Target: Transketolase-like pyrimidine-binding domain-containing protein, from Bacteria

Target sequence: MKYFDELKRSMEFLAADPRVVFMGQAVAVPGTAMSNTLKDVAPGRLIELPVAEELQMGMTTGLALAGQVPVSIFPRWNFLMCGLSQLVNHLDKLAVMSNGGYKAKAIVRTGIGSERPLHPQHQHVGDYTEALRLMCKSIEVIRLDEPEDIFPAYERALLRDDGRSTLIVEYGDYYSEK

Starting minibinder sequence: GKVSIIVAKDKNGDTVVFVIEDDGKNTIIIAELKNGELKVEIFDSKESYEEIKKEVKEELKDYKIIYAS

Here is the predicted structure of the unmutated complex.
Amino acid sequence: MKYFDELKRSMEFLAADPRVVFMGQAVAVPGTAMSNTLKDVAPGRLIELPVAEELQMGMTTGLALAGQVPVSIFPRWNFLMCGLSQLVNHLDKLAVMSNGGYKAKAIVRTGIGSERPLHPQHQHVGDYTEALRLMCKSIEVIRLDEPEDIFPAYERALLRDDGRSTLIVEYGDYYSEK
Amino acid sequence: GKVSIIVAKDKNGDTVVFVIEDDGKNTIIIAELKNGELKVEIFDSKESYEEIKKEVKEELKDYKIIYAS
Repeated sequence: MKYFDELKRSMEFLAADPRVVFMGQAVAVPGTAMSNTLKDVAPGRLIELPVAEELQMGMTTGLALAGQVPVSIFPRWNFLMCGLSQLVNHLDKLAVMSNGGYKAKAIVRTGIGSERPLHPQHQHVGDYTEALRLMCKSIEVIRLDEPEDIFPAYERALLRDDGRSTLIVEYGDYYSEK
Repeated sequence: GKVSIIVAKDKNGDTVVFVIEDDGKNTIIIAELKNGELKVEIFDSKESYEEIKKEVKEELKDYKIIYAS
């Protein structure tokens, strides 16, 4: 089982749910391993957004409240940092806003590491998974260390009914190597 | 930039989402969910951030506001 193949299978699993919409940077434009995991998702399910991370995170929150399950993609962690205020102050509060009814949820997908995975320790500089766990009250942060972790994480993210959203951290350097 | 999110629903159950960023261009995303179909538009406005928020709230006066920030 390979890291890329499990990511692609997971995206196709998500896309089978009519509530799911994929949005973000490089979701509709080929050229990265991350965008290639979406290549067999119907184009009408993909919303390419400009590089405006706060706007993207706001839209993620808004669509979740509207009854969709947005899969919001920030290809690298440092881009997600630009939307961190919206993540912590709004998206992380969906559980409170969902009280007594439909449990709104979103899935945030991001990647860490360098574009050159030959030196894994150097390639993972800037992994802030634990810092995110401390900042988020409701969002579950999941790091995908192995191919076998991938599908269960996305299945849990889609099917959960506890009012929590999920932030999934991938190693972009693993797509072709694991 | 400063971001405002408005989620509203009409009597037919159709939902609209407005997201407005004060980023010098005042970028707007409008998402409409009608009969399970999602349509998204993205554009810039020359109006001020506060003027855009006022106009959106006036246009939505007959909608039920589900969320506003």

All structures and binding changes here are computed predictions, not lab measurements.

## Variant 1: V19E+E21D+A31Q

Versus the running best, here the starting design, V19E+E21D+A31Q is predicted to bind far worse. Before the swaps, binder V19 rests against the target's helical L55, G58 and M59, A31 against M59, and E21 against L55, near the like-charged E54. The variant has no reliable modelled placement. Polar groups probably suit this greasy patch poorly, though no single swap can be blamed.

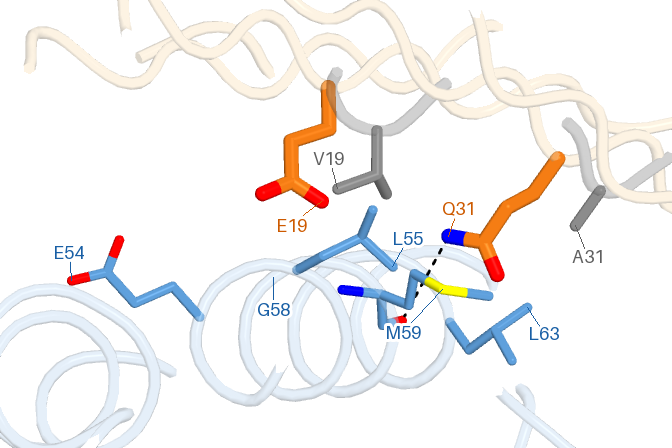
V19E and A31Q near target L55, G58 and M59, with old side chains gray, new ones orange and target residues blue. Only one of the repeated predictions is pictured each time, with dashes for its possible hydrogen bonds; the text goes by what most predictions agree on, which may be fewer bonds.

## Variant 2: I29M

Predicted affinity after I29M stands above that of the running best, and the swap is carried forward. On the binder's third strand, methionine keeps the isoleucine's contacts with target L55 and M59. Elsewhere, binder I5 gains target H90 and E21 meets E54, while I42 loses L49. A flexible, unbranched side chain may settle more easily against this hydrophobic surface.

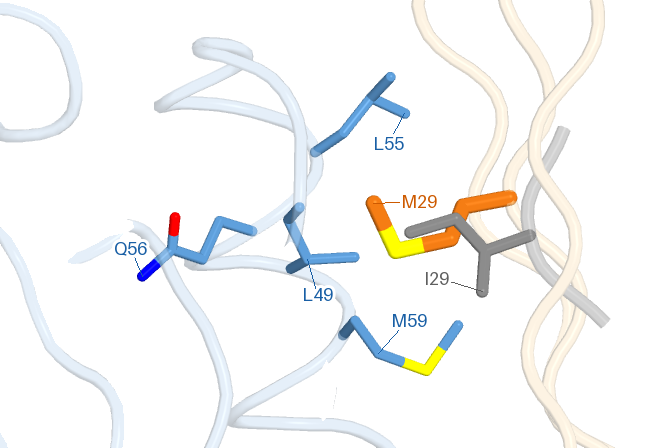
I29M with target L49, L55, Q56 and M59.

## Variant 3: I5T

With I5T in place, the binder is expected to roughly match the running best, so I5 stays. This first-strand isoleucine lies against target G58, T61 and H90, whereas threonine hydrogen-bonds to the G58 backbone. Binder Y67 gains a hydrogen bond to target H90, but E21 loses contact with target E54 and L55, and T27 with L55. The new bonds may offset the lost packing.

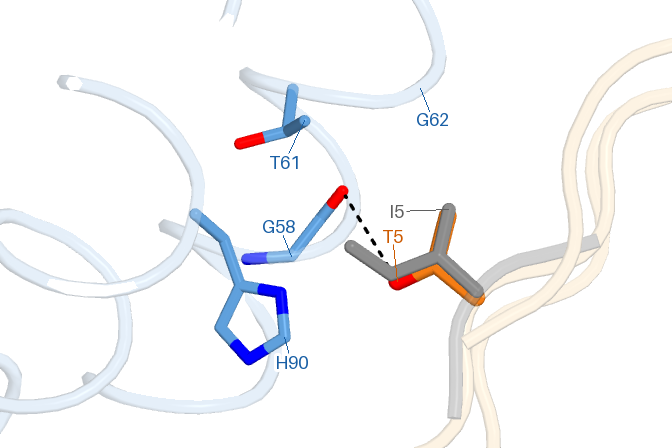
I5T with target G58, T61, G62 and H90.

## Variant 4: V7E

Variant V7E is predicted to be affinity-lowering and is dropped. Valine on the binder's first strand covers target G62, L65 and A66. Glutamate keeps L65 and A66 and hydrogen-bonds to the A66 backbone, but leaves G62. The bond apparently does not repay lost packing and a charge on a nonpolar helix face.

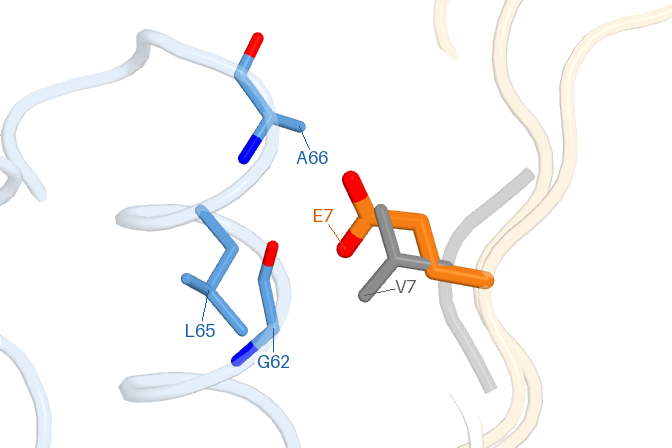
V7E with target G62, L65 and A66.

## Variant 5: E21Q+L38E

Versus the running best, E21Q+L38E binds far worse in the prediction and is set aside. Binder Q21 replaces a like-charge pairing with a hydrogen bond to target E54, which looks favorable. On the fourth strand, however, L38 contacts target V21, I47 and L63, and glutamate retains only V21, although binder L33 picks up L63. An acid in this hydrophobic patch is the likelier cost, but neither swap is tried alone.

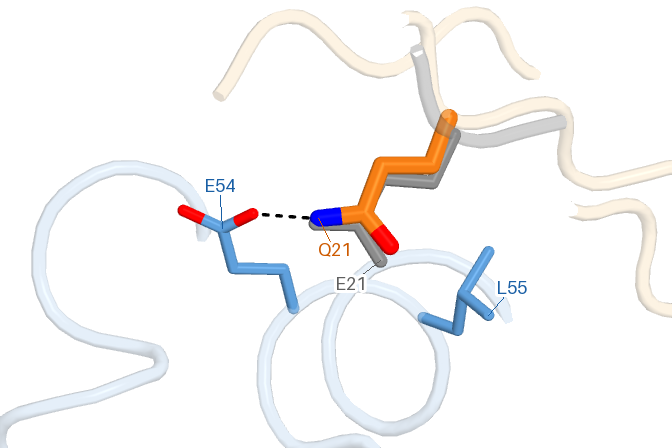
E21Q with target E54 and L55.

## Variant 6: V17W+I20F+E21N

Computed affinity after V17W+I20F+E21N falls far below that of the running best, which is kept. These swaps all lie on the binder's second strand, where V17 sits against target M59 and G62, I20 only grazes L55, and E21 meets E54 and L55. No dependable binding arrangement emerges for the variant. Tryptophan may be too bulky so close to the helix, though the swaps' effects cannot be separated.

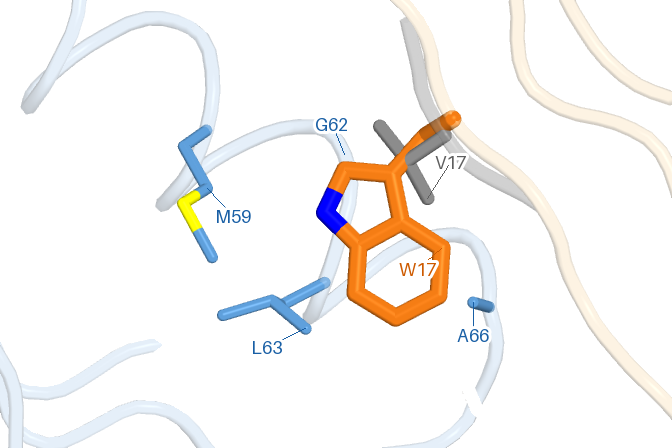
V17W with target M59, G62, L63 and A66.

## Variant 7: T27S+L33I

With T27S+L33I in place, the modelled binder appears to outbind the running best, and both swaps are kept. On the third strand, serine touches target L55 as threonine does, and isoleucine touches target Q68 as leucine does. The unchanged contacts do not explain the gain or show which swap supplies it.

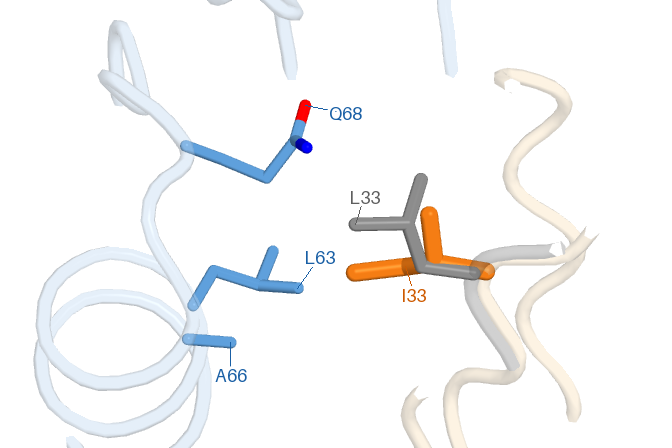
L33I with target L63, A66 and Q68.

## Variant 8: L38K

Variant L38K is modelled as roughly affinity-preserving and is not adopted. Lysine keeps the leucine's contact with target V21, gives up I47 and L63, and hydrogen-bonds to target Q68 and the P18 backbone. It also nears the positive target R45, while binder M29 loses target L49. The long side chain seems to reach polar partners that balance these costs.

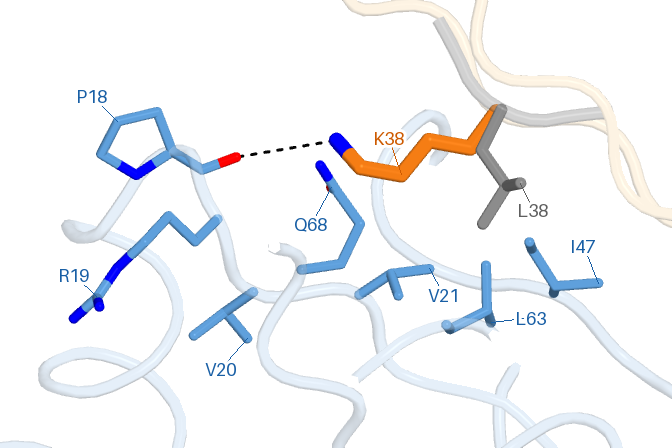
L38K with target P18, V21, I47, L63 and Q68.

## Variant 9: V17N

Versus the running best, V17N is expected to bind worse, so valine stays. Asparagine touches the same target residues, M59 and G62, and binder T15 gains target A66. The amide finds no hydrogen bond to the target, so it plausibly gives up water for little return.

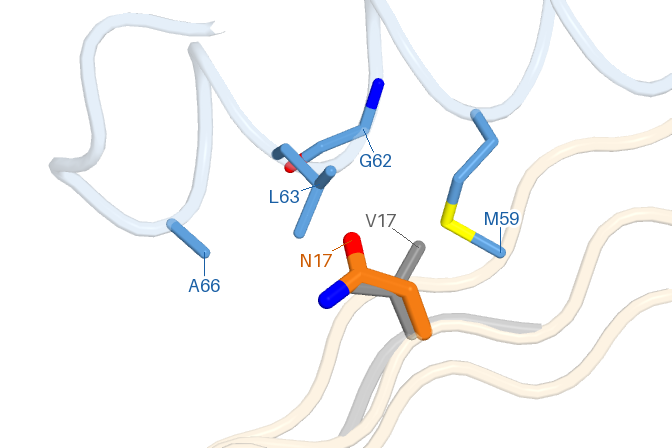
V17N with target M59, G62, L63 and A66.

## Variant 10: K9R+A31V+L38A

Predicted affinity after K9R+A31V+L38A stands below that of the running best, and none is kept. Binder K9 only brushes target A66, whereas arginine hydrogen-bonds to its backbone. Position 31 stays against target M59. Alanine at 38 holds target I47 but loses V21 and L63, while binder S27 and I33 lose target L55 and Q68, respectively. Thinner hydrophobic packing is a plausible cause, though no swap is isolated.

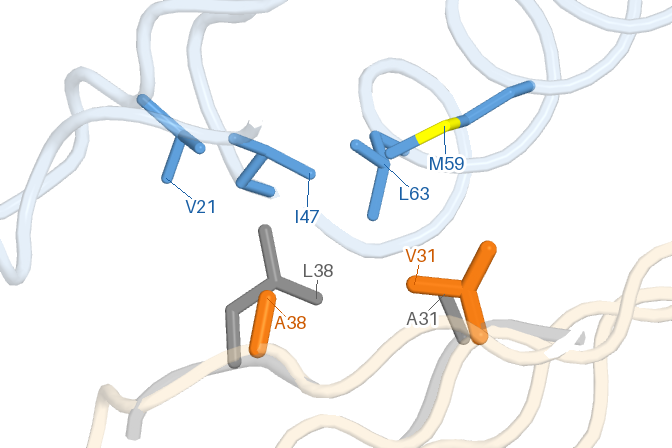
L38A and A31V with target V21, I47, M59 and L63.

## Variant 11: V17L

With V17L in place, the binder is predicted to underperform the running best, and the swap is dropped. Leucine keeps target M59 and G62 and adds L63, so lost contacts are not the explanation. Since asparagine also fares worse here, the site may prefer valine's compact, beta-branched shape, which also suits a strand.

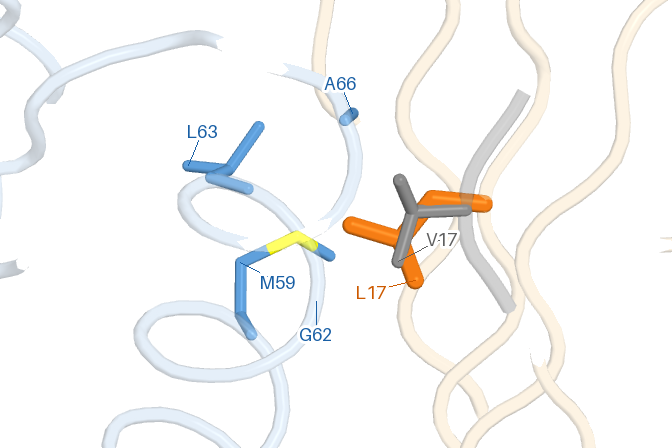
V17L with target M59, G62, L63 and A66.

## Variant 12: I20L

Variant I20L is computed to be affinity-lowering, so I20 stays. Either side chain makes only glancing contact with target L55, leaving the result unexplained at the interface. An effect on the binder's own second strand or core is possible.

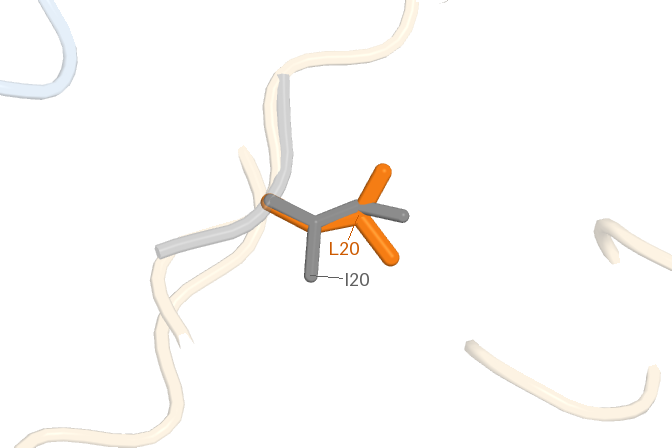
I20L, with no target residue close enough to be drawn.

## Variant 13: V7K+I66L

Versus the running best, V7K+I66L is modelled to bind worse and is discarded. Binder K7 keeps target L65 and A66 and hydrogen-bonds to the L65 backbone, but loses G62. On the fifth strand, position 66 goes from skimming target L65 to no lasting contact. Binder K25 gains a hydrogen bond to the target V51 backbone, and E21 loses target L55. The parallel with V7E suggests that long, charged residues suit position 7 poorly, although I66L may contribute.

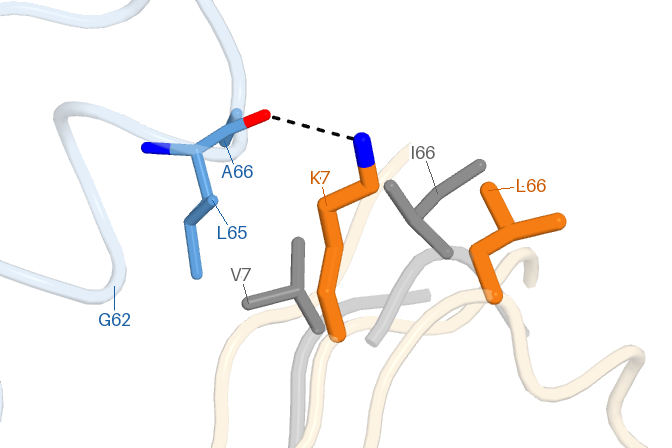
V7K and I66L with target G62, L65 and A66.

## Variant 14: E21N+N26T+L38I

Expected affinity after E21N+N26T+L38I stands above that of the running best, and all three swaps are carried forward. Binder N21 hydrogen-bonds to target E54 and keeps L55, removing a like-charge pairing, although binder D23 now lies near E54 and V3 loses it. Isoleucine at 38 keeps target V21 and I47 and trades L63 for Q68. Position 26 has no consistent target contact before or after.

Neutralizing position 21 while keeping 38 hydrophobic is a reasonable explanation, but the credit cannot be divided. E21N also appears in variant 6, so it does not ensure a gain.

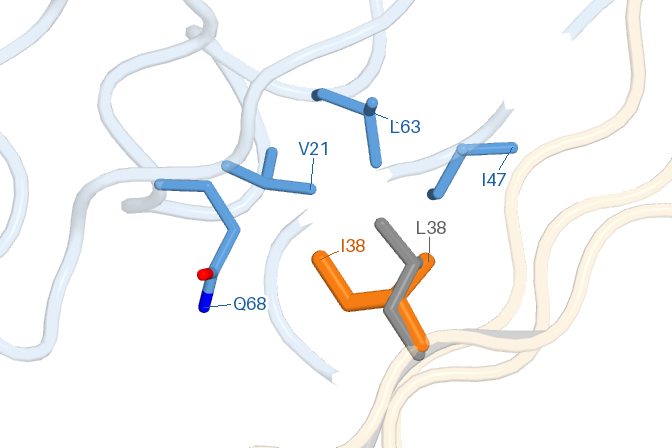
L38I with target V21, I47, L63 and Q68.

## Variant 15: N21V+D23Y+M29H

With N21V+D23Y+M29H in place, the binder is predicted to fall far short of the running best, which stays. Valine at 21 touches target E54 and L55 but cannot keep the hydrogen bond. Tyrosine replaces the loop's acidic D23 and leans against E54. Histidine at 29 retains target L55 but loses L49 and M59. Binder G1 loses its backbone hydrogen bonds to target E54 and Q86, while V3 gains target E54 and T15 gains A66. Together, the losses probably outweigh the relief of charge repulsion.

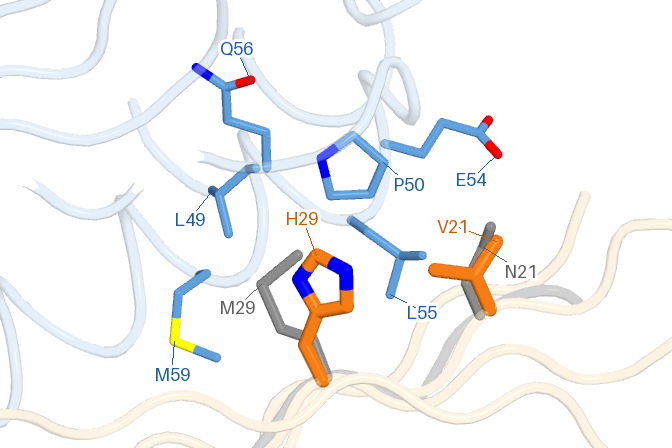
M29H and N21V with target L49, E54, L55 and M59.

## Variant 16: N21H+S27I+I38L

Variant N21H+S27I+I38L is predicted to be affinity-lowering and is not kept. Histidine preserves the hydrogen bond to target E54 and the contact with L55, but isoleucine at 27 has only marginal contact with L55. Leucine at 38 keeps target V21 and loses I47 and Q68. Binder G1, I33 and I42 lose target Q86, L63 and P50, respectively, while V3, T15 and Y67 gain E54, A66 and H90. These scattered changes suggest a shifted fit that no single swap can be shown to cause.

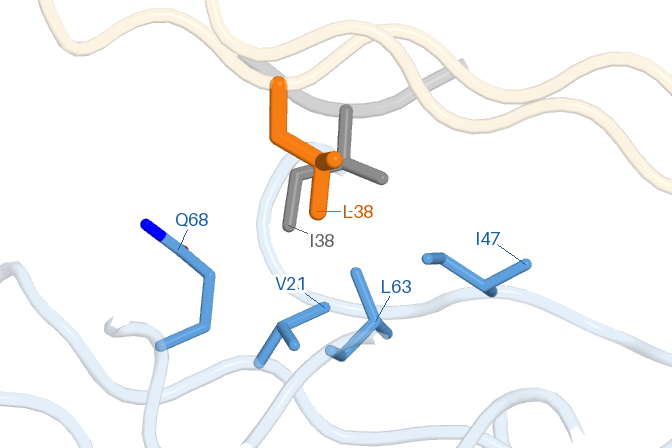
I38L with target V21, I47, L63 and Q68.

## What the target favors

The overall best is variant 14, which carries E21N+N26T+T27S+I29M+L33I+L38I. It has a confidently modelled interface and is predicted to bind far better than the start.

Final sequence: GKVSIIVAKDKNGDTVVFVINDDGKTSIMIAEIKNGEIKVEIFDSKESYEEIKKEVKEELKDYKIIYAS

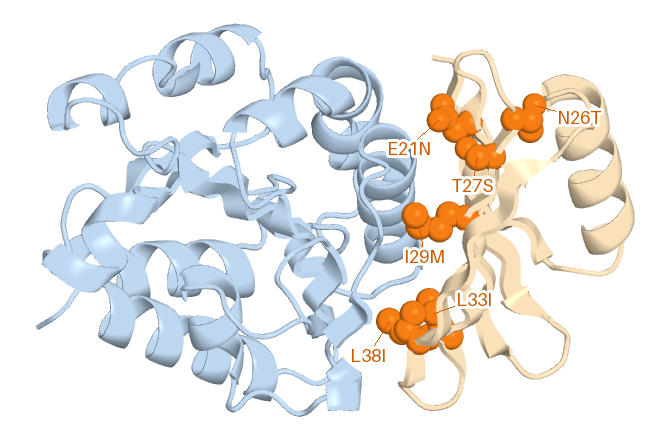
The final complex, with the target pale blue, the binder pale orange and side chains that differ from the start as orange spheres.

The predictions favor a largely hydrophobic sheet laid across the target helix that runs from E54 to A66. Compact binder residues V7, V17, V19 and A31 cover its center, with valine preferred at 17 even over leucine. Flexible M29 spans target L49, L55 and M59, and is the only swap with an isolated predicted gain. Binder I33, I38, V40 and I42 extend the surface over target L63, Q68, V21, I47 and P50, while Y67 meets L65 and M97.

Near target E54, the best model has a neutral hydrogen-bond donor at binder position 21 and backbone hydrogen bonds from G1, though a donor at 21 alone does not ensure success. There is some latitude at position 5, which tolerates threonine, and at 38, which tolerates lysine.

The predictions argue against charge at binder position 7, a polar or larger residue at 17, and leucine at 20. With less certainty, because these swaps come in combinations, they also disfavor an acid at 19 or 38, alanine at 38, glutamine at 31 and histidine at 29. Where a new hydrogen bond comes at the expense of hydrophobic packing, predicted binding at best breaks even.